The target was a bacterial DUF952 domain-containing protein, and the starting design was a 93-residue helical minibinder. No binder described here was made or tested; all structures and binding effects are predictions.

Target sequence: MSDRIIYHITSAQEWDLAQSQGEYEPRQFAAEGFIHCSHAHQLEAVMKRFFQGQTDLVVLEINSAALKCDVIEENLEGGAELYPHIYGKLPLDAVIDCKYF

Starting design: QSLAERFEEFSEEFIEEEFPEKVREGLSPEELRQFYAEVQHAIFEAFIEENLEEEYGPEEAEEKKKELIKINKKNARAIRERLEERLEELLNQ

The two are predicted to dock like this:
Amino acid sequence: MSDRIIYHITSAQEWDLAQSQGEYEPRQFAAEGFIHCSHAHQLEAVMKRFFQGQTDLVVLEINSAALKCDVIEENLEGGAELYPHIYGKLPLDAVIDCKYF
Amino acid sequence: QSLAERFEEFSEEFIEEEFPEKVREGLSPEELRQFYAEVQHAIFEAFIEENLEEEYGPEEAEEKKKELIKINKKNARAIRERLEERLEELLNQ
Repeated sequence: MSDRIIYHITSAQEWDLAQSQGEYEPRQFAAEGFIHCSHAHQLEAVMKRFFQGQTDLVVLEINSAALKCDVIEENLEGGAELYPHIYGKLPLDAVIDCKYF
Repeated sequence: QSLAERFEEFSEEFIEEEFPEKVREGLSPEELRQFYAEVQHAIFEAFIEENLEEEYGPEEAEEKKKELIKINKKNARAIRERLEERLEELLNQ
């Protein structure tokens, strides 16, 4: 058994909606078919590169071992690093913590 | 021919002709997942180099790359499924 902790950045609004609905589906999921995640060491760079200037962000800490869908390490945007992508909607019981920014 | 159709054709040609030389045996499930990710990335980068940068020059290729990223995301699951299928074919020869 291995716990693999991965992180997802979303808005407080989207996370509040997910908690009221019982599952998390980010806005881009319908078009892309996956949830973009990061390993811990990648998180600061992703925040600076893609989320700079945004307020009310939430970082979700996810236990990927609790997921029943595929989690695939890949890079679909170019660059040297691979990122975990969740190919399914995120059940809330896989989220083990969240931190607001 | 659209950029999406060009990328799909390039991807299939790569999987048919280049992928067999990259096949590695004895991979664990985790290693196999990483292997497919490496191949998917190689297809994406090779297409950029061979079909965008050579055809359009650096500035216009960069603009086309943004569109390609969207296409690559949309195609990622299909490419992975095709790689799995191709690997099975090669291992059963």

The binder sat with helices 2 and 3 against a target loop running from Asn75 to Ala80. From helix 2, His41 rested on target Asn75, and Phe44 covered target Glu77 and Gly78. From helix 3, Ile69 also met target Glu77, Asn72 hydrogen-bonded to the backbone of target Leu76, and Ala76 lay against that leucine. Binder Lys73 reached among target Glu32, Phe34, Leu76 and Glu77, forming salt bridges with the glutamates. Farther along, binder Arg80 paired with target Asp70 and leaned on target Ile72.

Each step was built on, and compared with, the best design so far, called the reference.

## Step 1: E45R/K65Q/I69M

The E45R/K65Q/I69M variant of this binder was predicted to bind less tightly than the reference. Binder Ile69 had rested on target Glu77, while binder Glu45 and Lys65 only grazed the same loop. A more flexible methionine and the loss of a positive charge near that glutamate were both plausible costs, but the variant had no reliable placement and the replacements could not be separated.

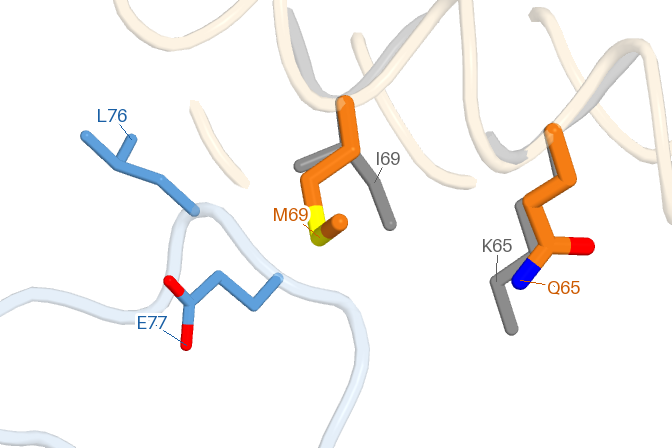
I69M and K65Q beside target Leu76 and Glu77, with old side chains in gray, new ones in orange and target residues in blue. Only one of the repeated predictions is pictured each time, with dashes for its possible hydrogen bonds; the discussion ignores those that don't recur across predictions.

## Step 2: F44M

F44M weakened predicted binding. The binder's phenylalanine had lain across target Glu77 and Gly78, and with methionine no dependable complex emerged. Glycine leaves the backbone exposed, which may suit a flat ring better than a flexible chain.

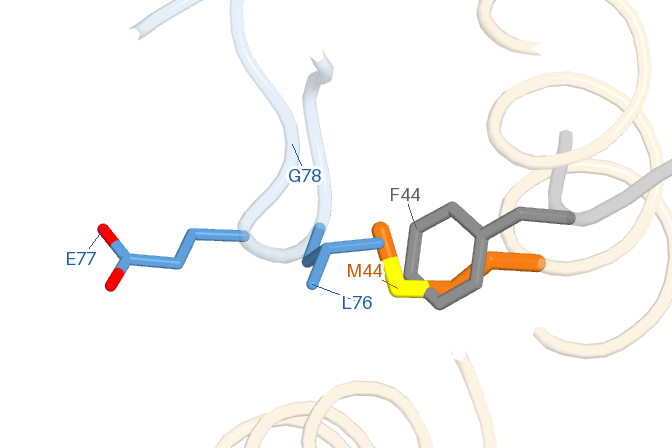
F44M beside target Leu76, Glu77 and Gly78.

## Step 3: N72W

The N72W mutant was expected to bind less avidly than the reference. Binder Asn72 had hydrogen-bonded to the backbone of target Leu76. A bulky indole probably could not reproduce the small amide's geometry, although the mutant's position was too uncertain to show this.

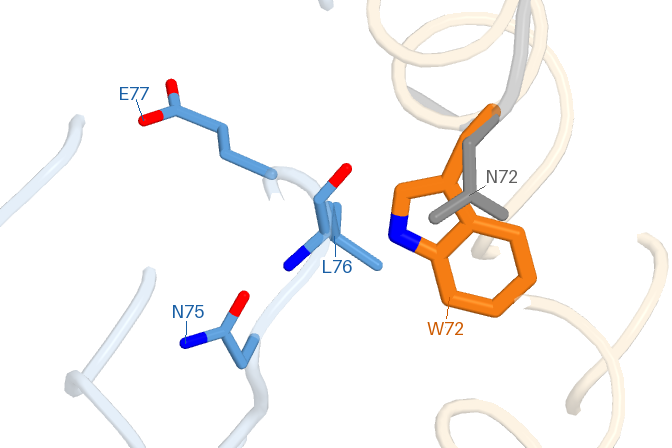
N72W laid onto the earlier pose, near target Asn75, Leu76 and Glu77.

## Step 4: E45D/I69W/K73G

The E45D/I69W/K73G variant was computed to hold the target less tightly than the reference, and its docking was unresolved. Glycine removed the binder side chain that had bridged target Glu32 and Glu77, and it also tends to destabilize helices. The added bulk at binder position 69 or the shorter acid at 45 could have contributed too.

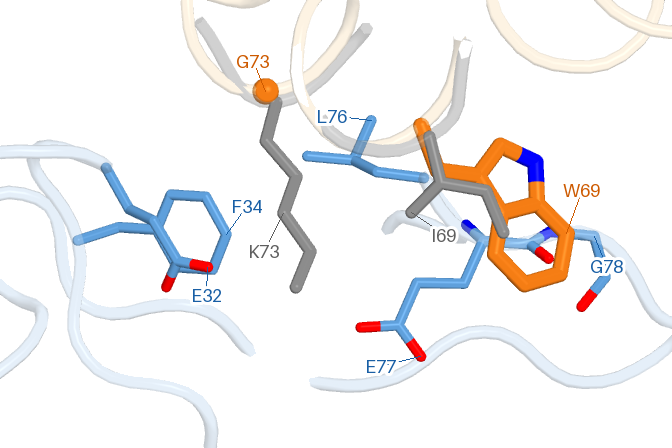
K73G and I69W overlaid on the earlier pose, with target Glu32, Phe34, Leu76, Glu77 and Gly78.

## Step 5: E45R

The E45R variant of this binder was predicted to bind about as tightly as the reference. Binder Glu45 had skimmed target Gly78 and Gly79, and arginine found no lasting partner. Elsewhere, binder Ala37 came to rest on target Leu82, with no net benefit. The replacement was not kept.

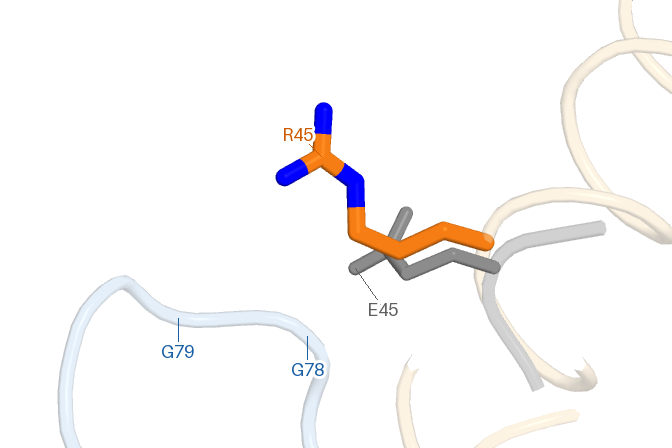
E45R near target Gly78 and Gly79.

## Step 6: A37Y/R77F

A37Y/R77F weakened modelled binding. Binder Ala37 had only brushed target Glu73 and Glu74, as binder Arg77 had target Tyr87. Aromatic rings might have crowded these margins, but without a trustworthy complex neither replacement could be singled out.

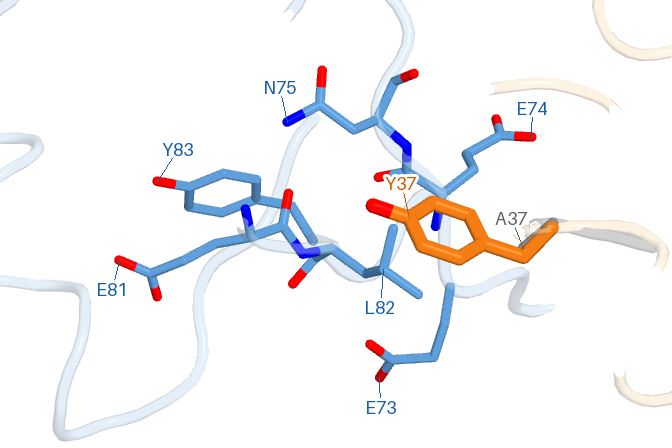
A37Y superimposed on the earlier pose, near target Glu73, Glu74, Asn75 and Leu82.

## Step 7: E45L/N72H

The E45L/N72H mutant was expected to bind less avidly than the reference, and it adopted no clear position. Leucine replaced a marginal acid on helix 2, while histidine replaced the amide bonded to the backbone of target Leu76. Together with step 3, this suggested that rings suited binder position 72 poorly, though the leucine's share was unknown.

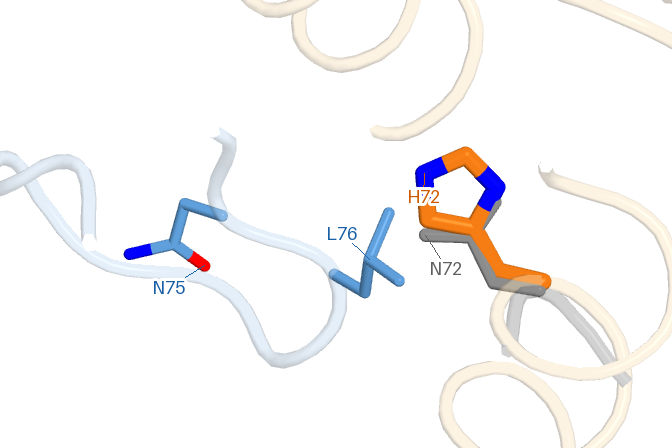
N72H laid onto the earlier pose, beside target Asn75 and Leu76.

## Step 8: H41N/K73Y/R77K

The H41N/K73Y/R77K variant was predicted to bind far more tightly than the reference. Binder Tyr73 gave up the lysine's salt bridges but kept its packing against target Glu32, Phe34, Leu76 and Glu77. It also reached target His36 and hydrogen-bonded to target Glu77. Tyrosine seemed well matched to this mixed patch, offering a ring to the aromatic and aliphatic side chains and a hydroxyl to the acid.

Binder Asn41 stayed against target Asn75 and added a hydrogen bond to it. Binder Lys77 settled on target Tyr87, which arginine had hardly reached, and binder Arg80 gained a salt bridge with target Glu74. No single replacement could be credited, and all three were carried forward in the new reference.

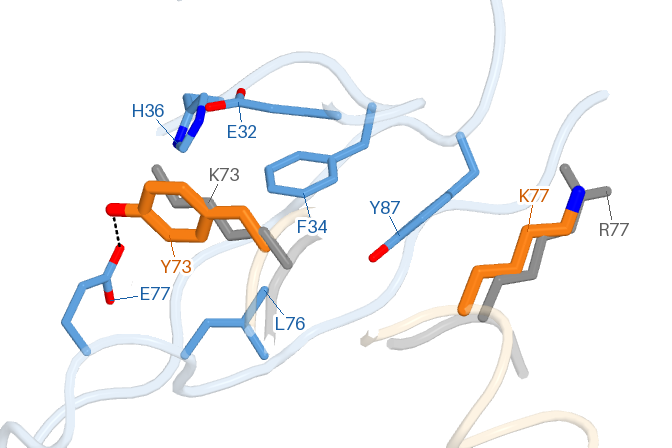
K73Y and R77K with target Glu32, Phe34, His36, Leu76, Glu77 and Tyr87.

## Step 9: R80Y

The R80Y variant of this binder was computed to bind far less tightly than the reference. Binder Arg80 had lain along target Ile72 and Tyr87 while pairing with target Glu74. Tyrosine offered neither the charge nor the flexible reach, which may be why no convincing complex formed.

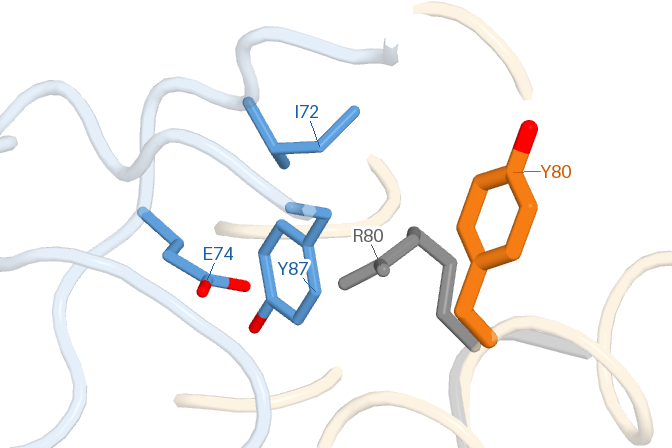
R80Y overlaid on the earlier pose, with target Ile72, Glu74 and Tyr87.

## Step 10: R33A/F44H/A76T

R33A/F44H/A76T greatly weakened predicted binding and left the binder's placement uncertain. Histidine put a smaller, more polar ring where binder Phe44 had covered target Glu77 and Gly78, and threonine added a branch where binder Ala76 had met target Leu76. Either could have disturbed the packing. Binder Arg33 had only skirted target Val71 and Ile72, but a cost from its loss could not be excluded.

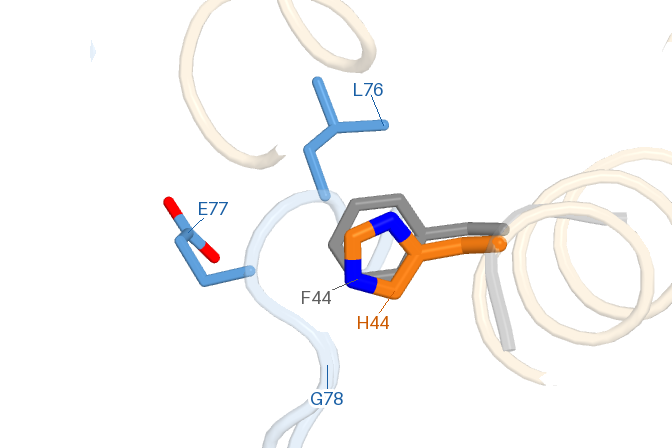
F44H superimposed on the earlier pose, beside target Leu76, Glu77 and Gly78.

## Step 11: Q34F

The Q34F mutant was expected to bind far less avidly than the reference. Binder Gln34, on helix 2, had made only glancing contact with target Leu82, and the mutant could not be placed reliably. The contacts did not explain so large a loss.

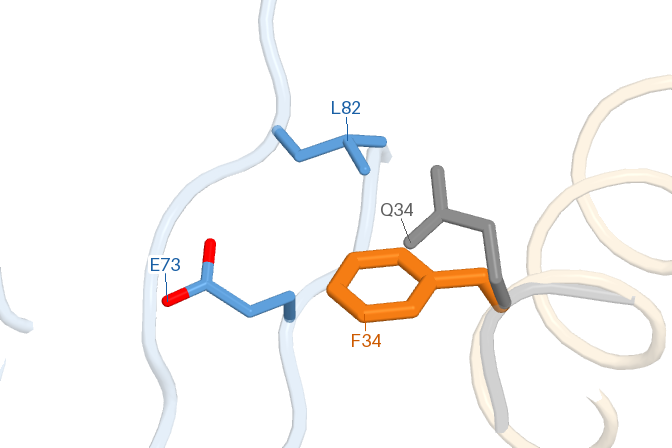
Q34F laid onto the earlier pose, near target Glu73 and Leu82.

## Step 12: Q40N/A76E/K77I

The Q40N/A76E/K77I variant was modelled as binding far less tightly than the reference, with no settled arrangement. Glutamate brought charge and bulk to the binder position facing the nonpolar target Leu76, a likely mismatch. Isoleucine may also have lacked the lysine's reach toward target Tyr87. The effect of shortening binder Gln40, at the fringe of target Glu74 and Leu76, was unknown.

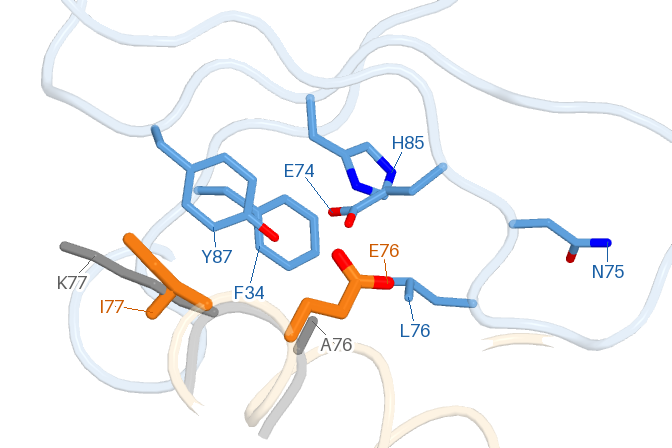
A76E and K77I overlaid on the earlier pose, near target Phe34, Glu74, Leu76 and Tyr87.

## Step 13: R33I/Q34E/A76G

The R33I/Q34E/A76G variant of this binder was predicted to bind far less tightly than the reference. Binder Arg33 and Gln34 had been peripheral, but replacing them made helix 2 more negative near an acidic target surface. Glycine removed the methyl group that had touched target Leu76. Both explanations remained tentative, since the complex was poorly defined.

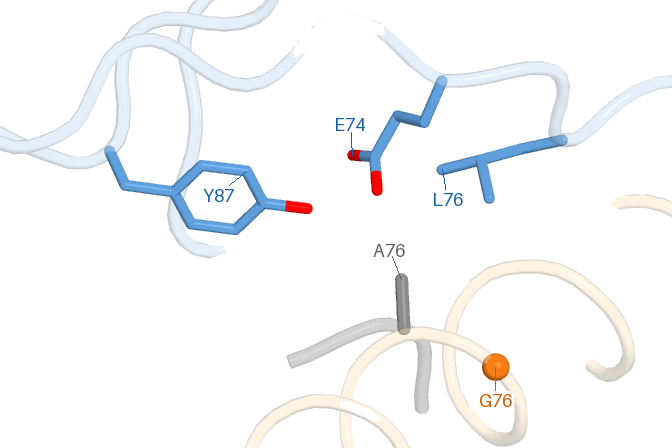
A76G superimposed on the earlier pose, with target Glu74, Leu76 and Tyr87.

## Step 14: A76S/R80Y

A76S/R80Y sharply weakened computed binding, and no credible docking remained. Serine introduced a hydroxyl opposite target Leu76, while tyrosine again removed the charge that had paired with target Glu74. R80Y alone had already caused a large loss, so this step said little about serine.

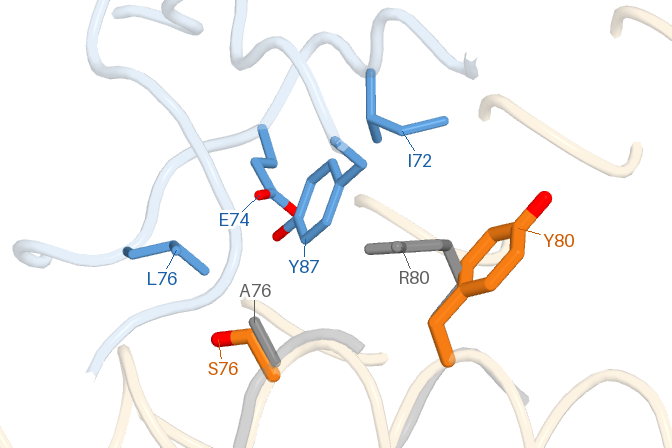
A76S and R80Y laid onto the earlier pose, with target Ile72, Glu74, Leu76 and Tyr87.

## Step 15: R33K/Q34K/Y73G

The R33K/Q34K/Y73G mutant was expected to bind far less avidly than the reference. Glycine stripped away the binder ring lodged among target Glu32, Phe34, His36, Leu76 and Glu77, along with its hydrogen bond, and the binding mode became unclear. That loss seemed the likeliest cause, although the two peripheral lysine replacements were not examined separately.

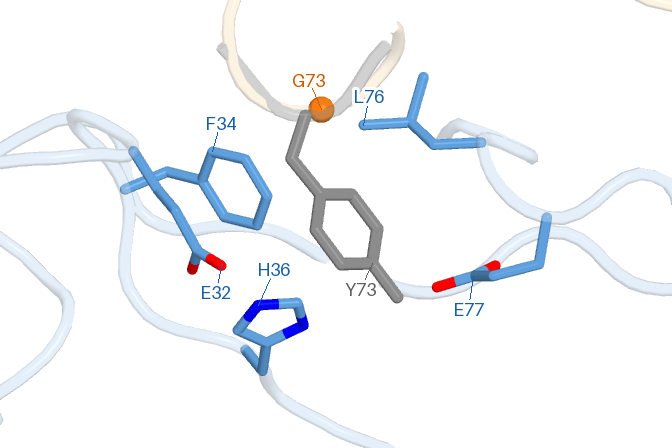
Y73G overlaid on the earlier pose, with target Glu32, Phe34, His36, Leu76 and Glu77.

## Step 16: E45F/K65R

The E45F/K65R variant was predicted to hold the target far less tightly than the reference. Both positions had been marginal, and both gained contacts: binder Phe45 lay on target Gly78, and binder Arg65 hydrogen-bonded to the backbone of target Glu77. However, binder Lys77 came away from target Tyr87. The local gains may have shifted the fit elsewhere, but the contacts did not clearly account for the size of the loss.

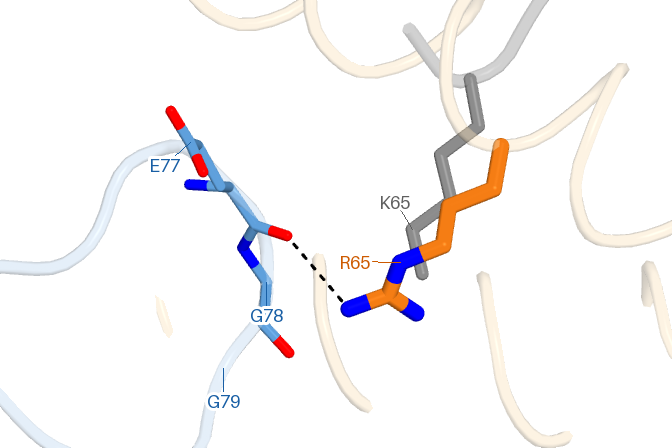
K65R beside target Glu77, Gly78 and Gly79.

## Step 17: F44L/K77A/R80M

The F44L/K77A/R80M variant of this binder was computed to bind far less tightly than the reference, and its orientation was unresolved. The binder lost the ring over target Glu77 and Gly78, the lysine against target Tyr87, and the charge facing target Glu74. Any or all of these could have mattered.

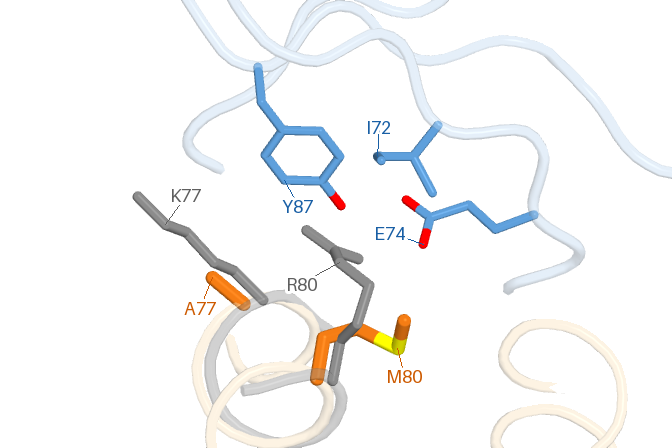
R80M and K77A superimposed on the earlier pose, with target Ile72, Glu74 and Tyr87.

## Step 18: E45R

E45R improved predicted binding. Where glutamate had scarcely met target Gly78, binder Arg45 hydrogen-bonded to its backbone, although binder Asn41 lost its packing and hydrogen bond with target Asn75. Arginine is long and can donate hydrogen bonds to backbone carbonyls, which a charged glutamate cannot. The same replacement had been neutral in step 5, so its benefit apparently depended on the changes from step 8. This variant became the reference.

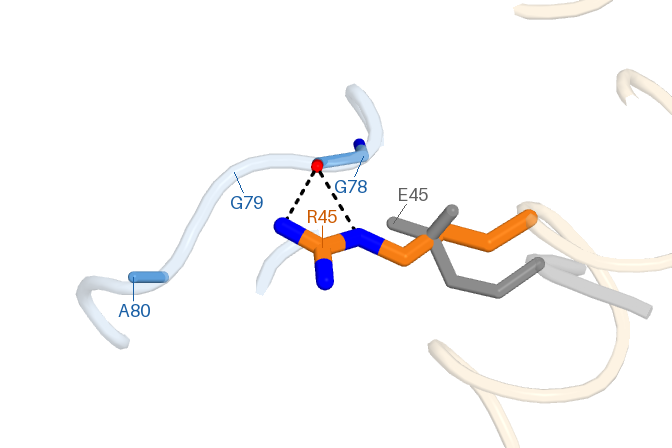
E45R beside target Gly78, Gly79 and Ala80.

## Step 19: S11T/K64L

The S11T/K64L mutant was expected to bind more avidly than the reference. Neither binder position 11, on helix 1, nor 64, on helix 3, touched the target consistently before or after, so their contacts did not explain the gain. An effect on the binder's own fold was possible. Both replacements were kept.

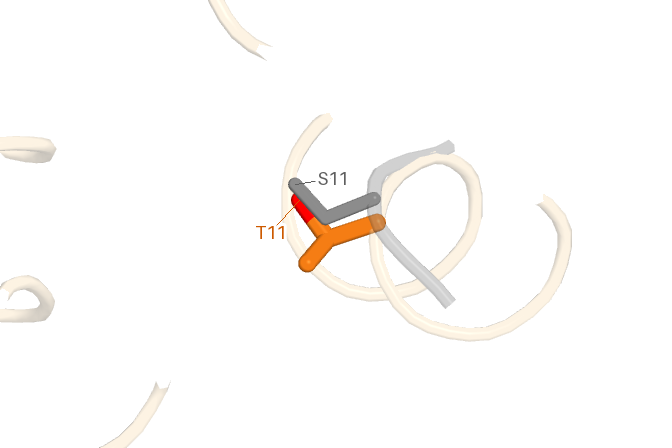
S11T, with no target residue close enough to be drawn.

## The resulting design

The best design came from step 19 and carried S11T/H41N/E45R/K64L/K73Y/R77K. It was predicted to bind far more tightly than the starting design, and its interface was modelled with confidence.

Final sequence: QSLAERFEEFTEEFIEEEFPEKVREGLSPEELRQFYAEVQNAIFRAFIEENLEEEYGPEEAEELKKELIKINYKNAKAIRERLEERLEELLNQ

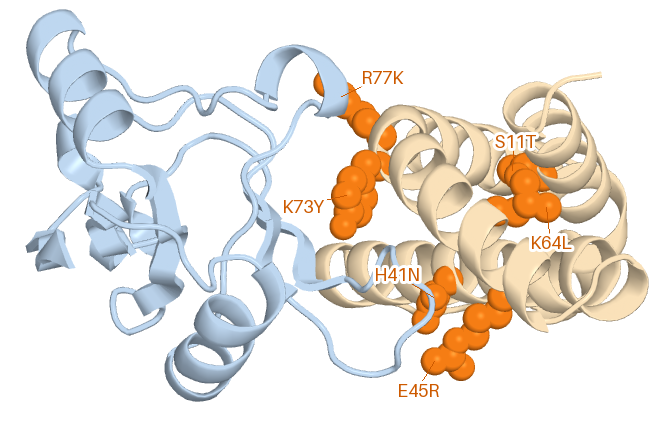
The whole final complex, with the target in pale blue, the binder in pale orange and side chains that differ from the start as orange spheres.

## What the predictions favored

The predictions favored a binder that held the target's Leu76 to Gly79 stretch with close packing and backbone hydrogen bonds. On helix 3, this meant tyrosine at 73 for the patch of target Glu32, Phe34, His36, Leu76 and Glu77, and a small amide at 72 for the backbone of target Leu76. Binder Ala76 and Ile69 supplied compact nonpolar surfaces for target Leu76 and Glu77, respectively. Long basic side chains completed that face, with binder Lys77 on target Tyr87 and binder Arg80 on target Ile72. The arginine's salt bridge was absent from the final model, so its reach may have mattered as much as its charge.

On helix 2, the favored arrangement had phenylalanine at 44 over target Glu77 and Gly78, and alanine at 37 against target Glu74. Hydrogen-bonding side chains faced the exposed glycines: binder Arg45 bonded to the backbone of target Gly78 and Gly79, and binder Asn41 ended up bonded to that of target Gly79.

Single replacements argued against methionine at binder position 44 and against the aromatic side chains tried at 34, 72 and 80. Combined replacements suggested, less firmly, avoiding glycine at binder position 73 and departures from alanine at 76. New contacts at the rim were not enough in themselves, and the favored designs kept their packing across both the target loop and target Tyr87.